The target was the ADF-H domain-containing protein from Octactis speculum.

Target sequence: MASGIGVSDEAIALFEEFKLKKTSFGYLVFKIDGAEVVLDYGEDKTMPYADFAAEVAAKHPDDPRYLVIDYEYKTSDGRDADKIIFITWQPEYCSPRKKMPYSSTKLSLTSALVGIAKNLNATEISELDEAILLAECNKI

Starting nanobody, numbered sequentially along the chain: EVQLVESGGGLVQAGGSLGLSCSASGLPFSDLSMGWYRQAPGKQREFVARISIFGSTNYADTVKGRFTISRDNAKNTVYLQMNSLKPEDTAVYYCSSTDRRGRRYWGQGTLVTVSS

Here is the predicted structure of the unmutated complex.
């Protein structure tokens, strides 16, 4: 059964601008607020990914979030590329009551955020390691 | 209307220090990521430092260990403390902000000249 939690029109509109590179953001962080997914905050594209991941783990040690990353990288043959990566952050010590809405709402959100290339899960900072993102992006 | 106003620029001798500030108005400051960029004559504007809404800081490699960015949310102000200045730090320094929709805003710039 779907969770009944929707995605705010503002969140969708912002993601579309983000996808089209019309924002200065390189990262979006979404949260569930009552009956809908809303933007919690964005982070500037000049923030290195490792610093973004560390900030998420430090600021949300007991709360889930959805992370959207415009990940810029070099392909294995040296070309510049980027992919939009979606990560469900569900810290290990977060209660099941907090986690369940994020698990049940994920498909609705990723369906609304058209253009996500990779979909990952993380429960601790080691699962946010940049090597994981790079490895995923270099797959077919 | 978003306004960013820099102050603190001037002439300083190599090895010296200078503090820049930037006041923001027209937006809720706690929602803003703030930063500093610089542009030397004949060069492209380059990133110097940024501070997130949570206070996390990031610096260009060329200024790490010498420059410190900070913010005072009560005063709607971001600061850049520049120590151990070098002639190559000479540039127009621009305050930058990024709002909740990811729009970037710029100040008019303040000139920093580092004499040898």

All structures and outcomes described here were computed from models of the interface rather than measured.

## Step 1

The nanobody received three mutations: Arg50 to Gln, Phe54 to Tyr and Arg104 to Gln. On the target, Arg50 had contacted Asp44 and Thr46, Phe54 had lain against Tyr41, Glu55 and Lys59, and Arg104 had formed a salt bridge with Asp44. The combination was predicted to be severely damaging. No reliable complex emerged, possibly in part because glutamine cannot replace that charge pairing.

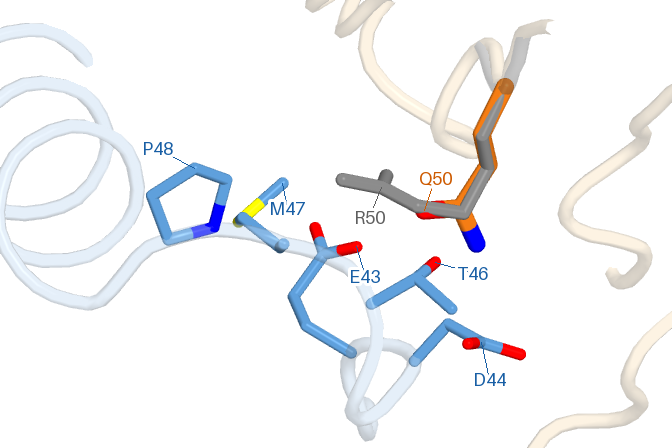
Arg50 (gray) to Gln (orange), overlaid on the earlier pose, with target Asp44, Thr46 and their neighbors in blue. In every panel, a dashed line is a polar contact in that particular model; the description keeps to bonds found in a majority of the models.

## Step 2

Ile53 to Arg changed a CDR2 residue resting against target Tyr41. The mutation was predicted to be tolerated, with no clear gain, and was not kept. Arg53 retained that contact and hydrogen-bonded to the target's Asp40 backbone, while binder Ser33 bonded to target Glu43. The cost of stripping water from these groups may have offset the new bonds.

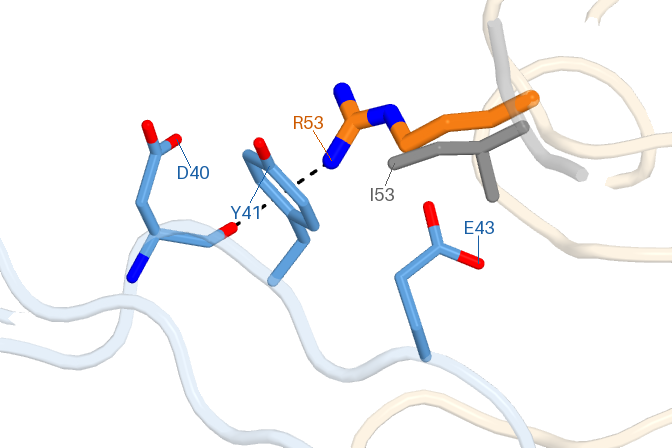
Ile53 to Arg, with target Asp40, Tyr41 and Glu43.

## Step 3

Ser33 to Asn, Arg50 to Ser and Gly102 to Asn came together. Ser33 had no consistent partner, Arg50 had contacted target Asp44 and Thr46, and the Gly102 backbone had hydrogen-bonded to target Ser24. The predicted effect was strongly negative, and the binding mode was uncertain. Replacing glycine may have distorted CDR3, although that mutation was not isolated.

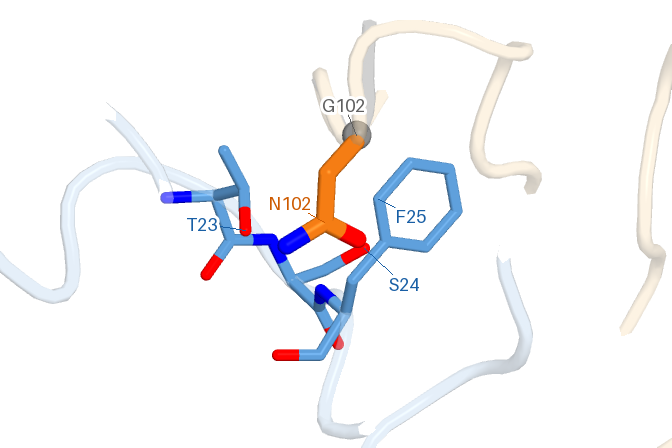
Gly102 to Asn, overlaid on the earlier pose, beside target Thr23, Ser24 and Phe25.

## Step 4

This step combined Ser52 to Thr, Gly102 to His and Arg104 to His. Ser52 had hydrogen-bonded to target Glu55, while the other two had met the target's Ser24 loop. The calculation strongly disfavored the variant and could not place it reliably. Histidine might crowd that loop and, being mostly neutral, would poorly replace the salt bridge to target Asp44.

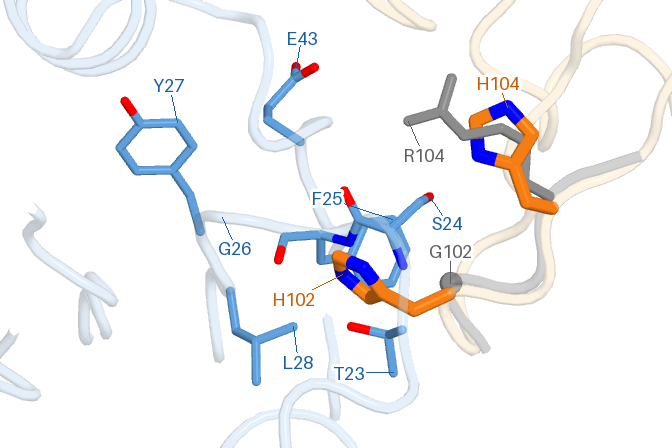
Gly102 to His and Arg104 to His, overlaid on the earlier pose, near target Ser24 and Phe25.

## Step 5

The mutations were Phe54 to Ile, Ser56 to Lys and Arg101 to Lys. The original residues had, respectively, covered target Tyr41, hydrogen-bonded to Glu55 and touched Leu14. This variant was predicted to bind much more weakly, with no dependable arrangement. Losing both an aromatic ring and a short hydrogen-bond donor from CDR2 was a plausible cause.

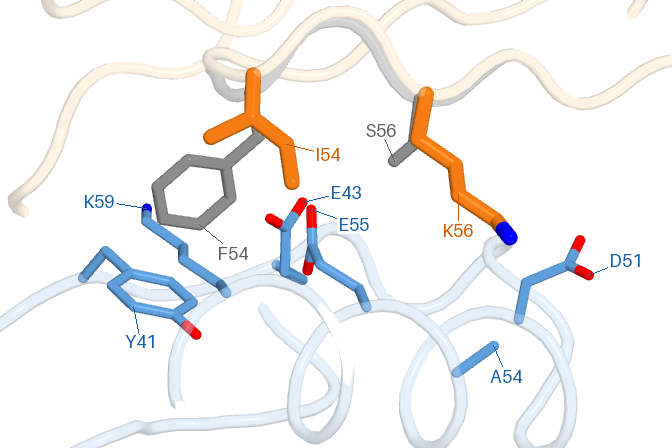
Phe54 to Ile and Ser56 to Lys, with target Tyr41, Glu55 and Lys59.

## Step 6

Ser56 to Thr accompanied Arg100 to Tyr and Arg104 to Lys. On the target, Ser56 had bonded to Glu55, Arg100 to the backbone of Leu39 and Asp40, and Arg104 to Asp44. The set was predicted to be advantageous and became the best design so far.

Thr56 kept its hydrogen bond and added contact with target Met47, Lys104 preserved the salt bridge, and Tyr100 only grazed target Phe25 and Leu39. Binder Arg50 also settled against target Thr46. Threonine's extra methyl group may have improved packing, but no single mutation could be credited.

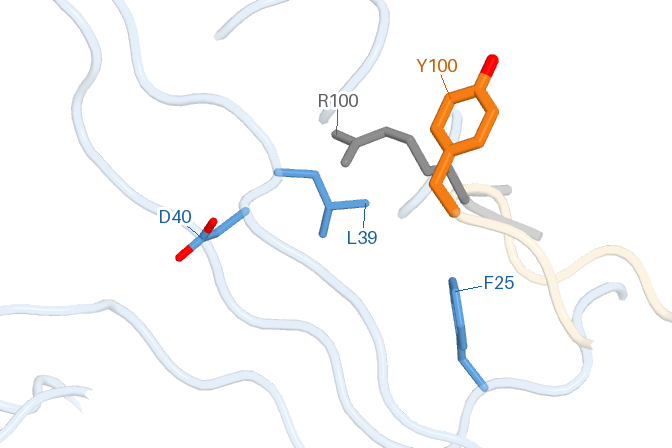
Arg100 to Tyr, with target Phe25, Leu39 and Asp40.

## Step 7

Asn58 to Asp altered a CDR2 residue lying against target Pro48. The predicted effect was large and negative. Asp58 kept that contact but placed a negative charge near target Asp51. Since the two side chains are similar in shape, repulsion was the likely cause.

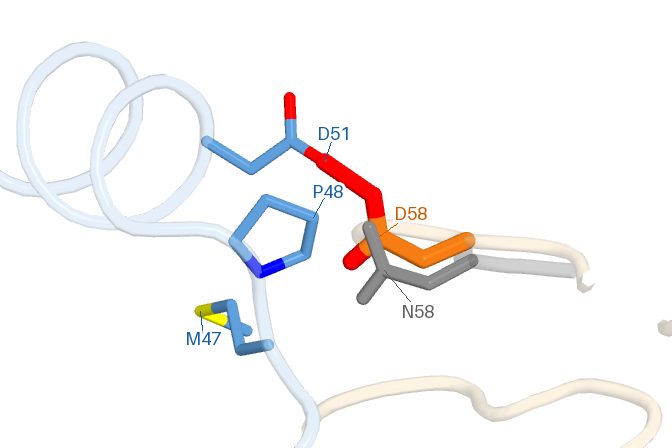
Asn58 to Asp, with target Met47, Pro48 and Asp51.

## Step 8

Phe54 to Leu replaced the ring that touched target Tyr41, Glu55 and Lys59. The variant was predicted to bind more weakly. Leu54 reached the same residues and added a backbone hydrogen bond to Lys59, but binder Thr98 lost its bond to target Ser24. The broader, flat ring probably filled this site better.

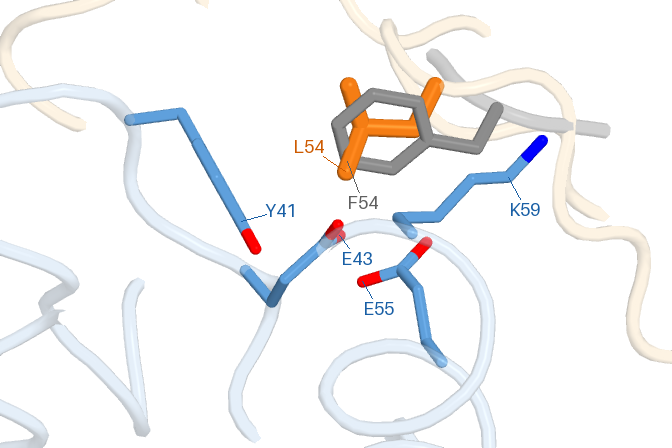
Phe54 to Leu, with target Tyr41, Glu55 and Lys59.

## Step 9

Thr98 to Tyr changed a CDR3 residue that hydrogen-bonded to target Ser24 and Asp44 and touched Phe25. It was strongly disfavored by the calculation. Tyr98 contacted all three but no longer bonded to Ser24. Although binder Arg50 gained a salt bridge with target Asp44, Thr56 and Arg101 lost contact with target Met47 and Leu14, respectively, suggesting that the bulky ring shifted the nanobody.

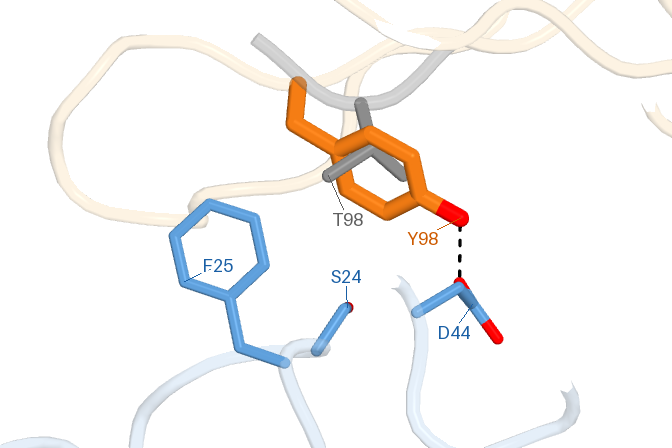
Thr98 to Tyr, with target Ser24, Phe25 and Asp44.

## Step 10

Thr56 to Asn, Asn58 to Phe and Arg101 to Trp were combined. On the target, Thr56 had engaged Met47 and Glu55, Asn58 had touched Pro48, and Arg101 had paired with Glu10 beside Leu14. Much weaker binding was predicted.

Asn56 still bonded to Glu55, Phe58 met Met47, and Trp101 lay against Glu10 and Leu14 without a salt bridge. Binder Ser52 lost its bond to Glu55, and Arg50 traded packing on target Thr46 and Met47 for a salt bridge with Asp44. The larger side chains may have unsettled CDR2.

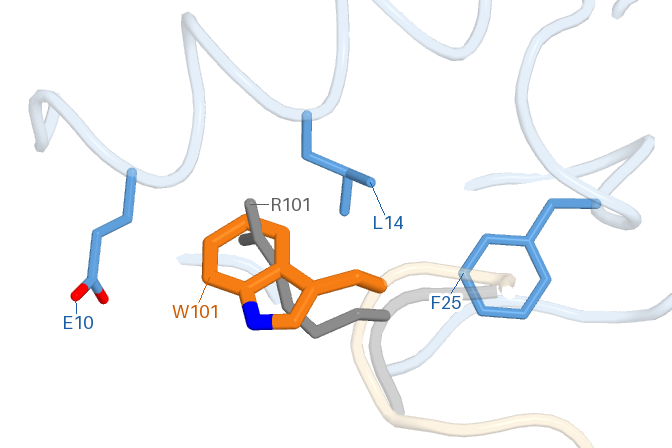
Arg101 to Trp, with target Glu10, Leu14 and Phe25.

## Step 11

The mutations were Ser52 to Tyr, Asn58 to Ile and Arg101 to Tyr. Ser52 had bonded to target Glu55, Asn58 had met Pro48, and Arg101 had engaged Glu10 and Leu14. The set was predicted to be highly damaging and yielded no trustworthy complex. Tyrosine may have been too large for the serine site.

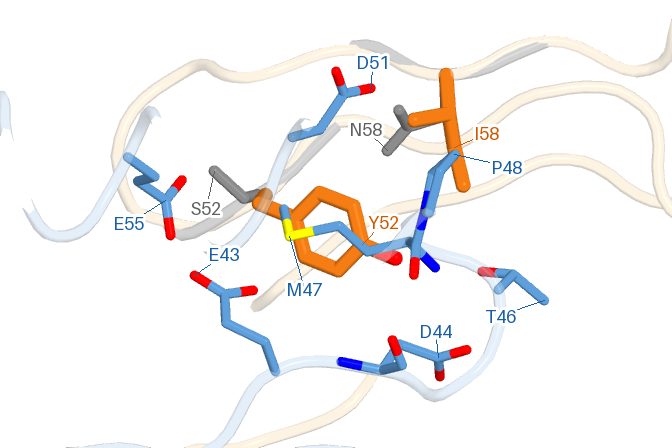
Ser52 to Tyr and Asn58 to Ile, overlaid on the earlier pose, near target Pro48, Asp51 and Glu55.

## Step 12

Phe54 to Asn, Asn58 to Leu and Thr98 to Ile changed residues whose target partners included Tyr41, Pro48 and Asp44, respectively. The calculation heavily disfavored them and left the pose unresolved. Loss of the ring at position 54 and the hydroxyl at 98 probably contributed.

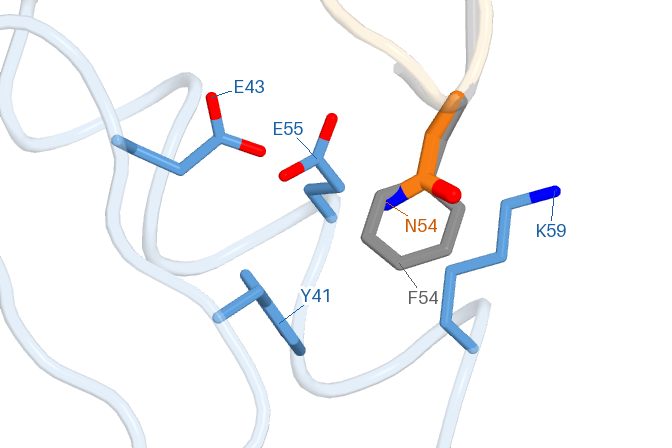
Phe54 to Asn, overlaid on the earlier pose, with target Tyr41, Glu55 and Lys59.

## Step 13

Arg50 to Phe replaced a CDR2 residue that by now formed a salt bridge with target Glu43, hydrogen-bonded to Thr46 and touched Met47. The predicted effect was positive, making this the best design so far. Phe50 gave up those polar bonds and rested against target Asp44 and Met47. A rigid nonpolar ring may suit the methionine while avoiding the cost of burying a flexible, charged side chain.

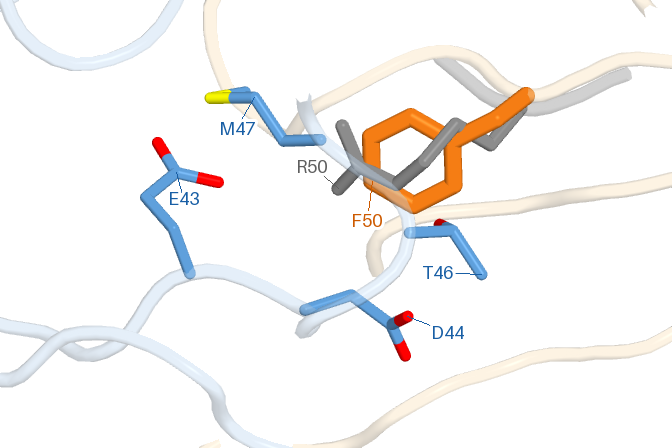
Arg50 to Phe, with target Glu43, Asp44, Thr46 and Met47.

## Step 14

Phe50 to Tyr came with Asn58 to Phe and Gly102 to Ile. On the target, Phe50 had touched Asp44 and Met47, Asn58 had met Pro48, and Gly102 had bonded to Ser24. The variant was predicted to bind far more weakly and could not be positioned with confidence. Crowding at any of these sites was possible, since every replacement was larger.

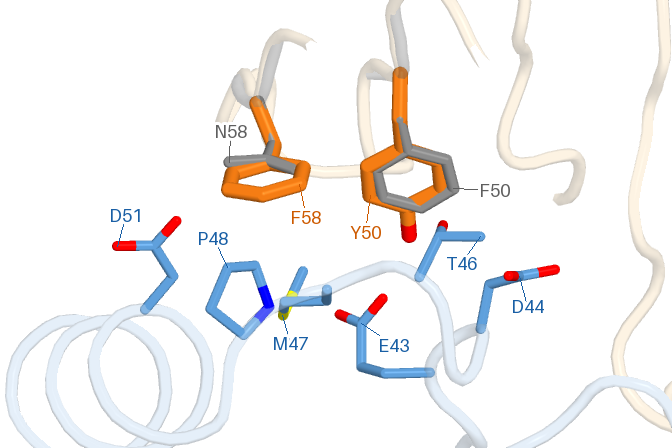
Phe50 to Tyr and Asn58 to Phe, overlaid on the earlier pose, near target Asp44, Met47 and Pro48.

## Step 15

CDR3 received Asp99 to Val, Arg101 to Met and Lys104 to Ser. Asp99 had only brushed target Phe25, Arg101 had touched Leu14, and Lys104 had paired with Asp44. The predicted effect was sharply negative, and the mutations were discarded. No reliable contacts could be assigned, though losing the salt bridge may have mattered.

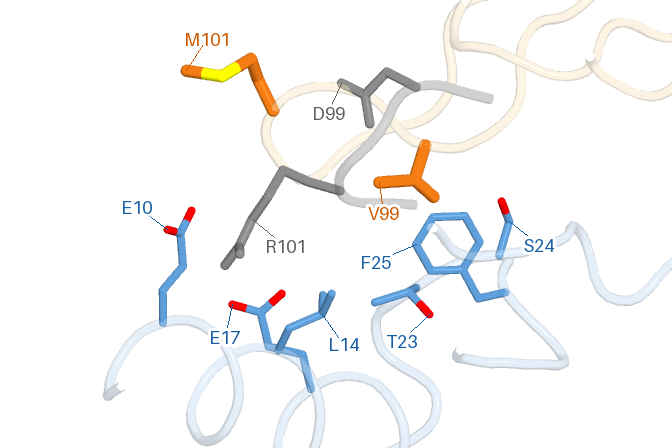
Arg101 to Met and Asp99 to Val, overlaid on the earlier pose, near target Leu14, Ser24 and Phe25.

## Final design and target preferences

The best design overall came from step 13: EVQLVESGGGLVQAGGSLGLSCSASGLPFSDLSMGWYRQAPGKQREFVAFISIFGTTNYADTVKGRFTISRDNAKNTVYLQMNSLKPEDTAVYYCSSTDYRGRKYWGQGTLVTVSS

It carried Arg50 to Phe, Ser56 to Thr, Arg100 to Tyr and Arg104 to Lys. Its interface was modelled with confidence, and it was predicted to bind more tightly than the starting nanobody.

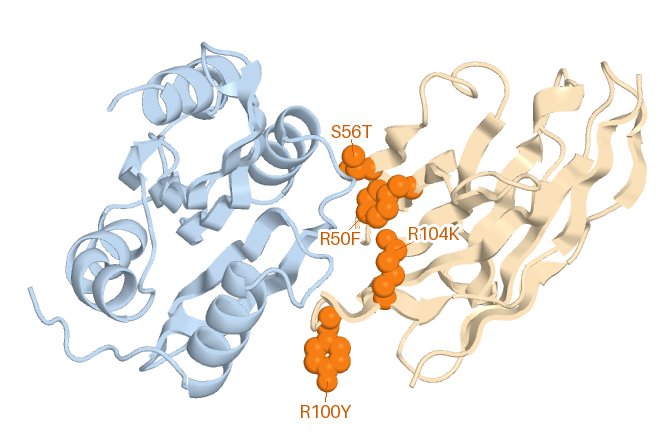
The final complex, with the target pale blue, the binder pale orange and the mutated side chains as orange spheres.

In CDR2, the predictions favored phenylalanine at position 50, against target Asp44 and Met47, and at 54, against Tyr41, Glu55 and Lys59. Small hydroxyl residues at 52 and 56 suited target Glu55, and neutral Asn58 suited Pro48. Position 53 accepted either isoleucine or arginine.

In CDR3, the favored design had compact Thr98 bridging target Ser24 and Asp44, the Gly102 backbone bonded to Ser24, Arg101 against Leu14, and a positive charge at 104 facing Asp44.

Single mutations argued against an acid at binder position 58, a bulky ring at 98 and leucine at 54. The predictions also disfavored enlarging Ser52 or Gly102 and removing the charge at 101 or 104, although those changes were seen only in combination with others.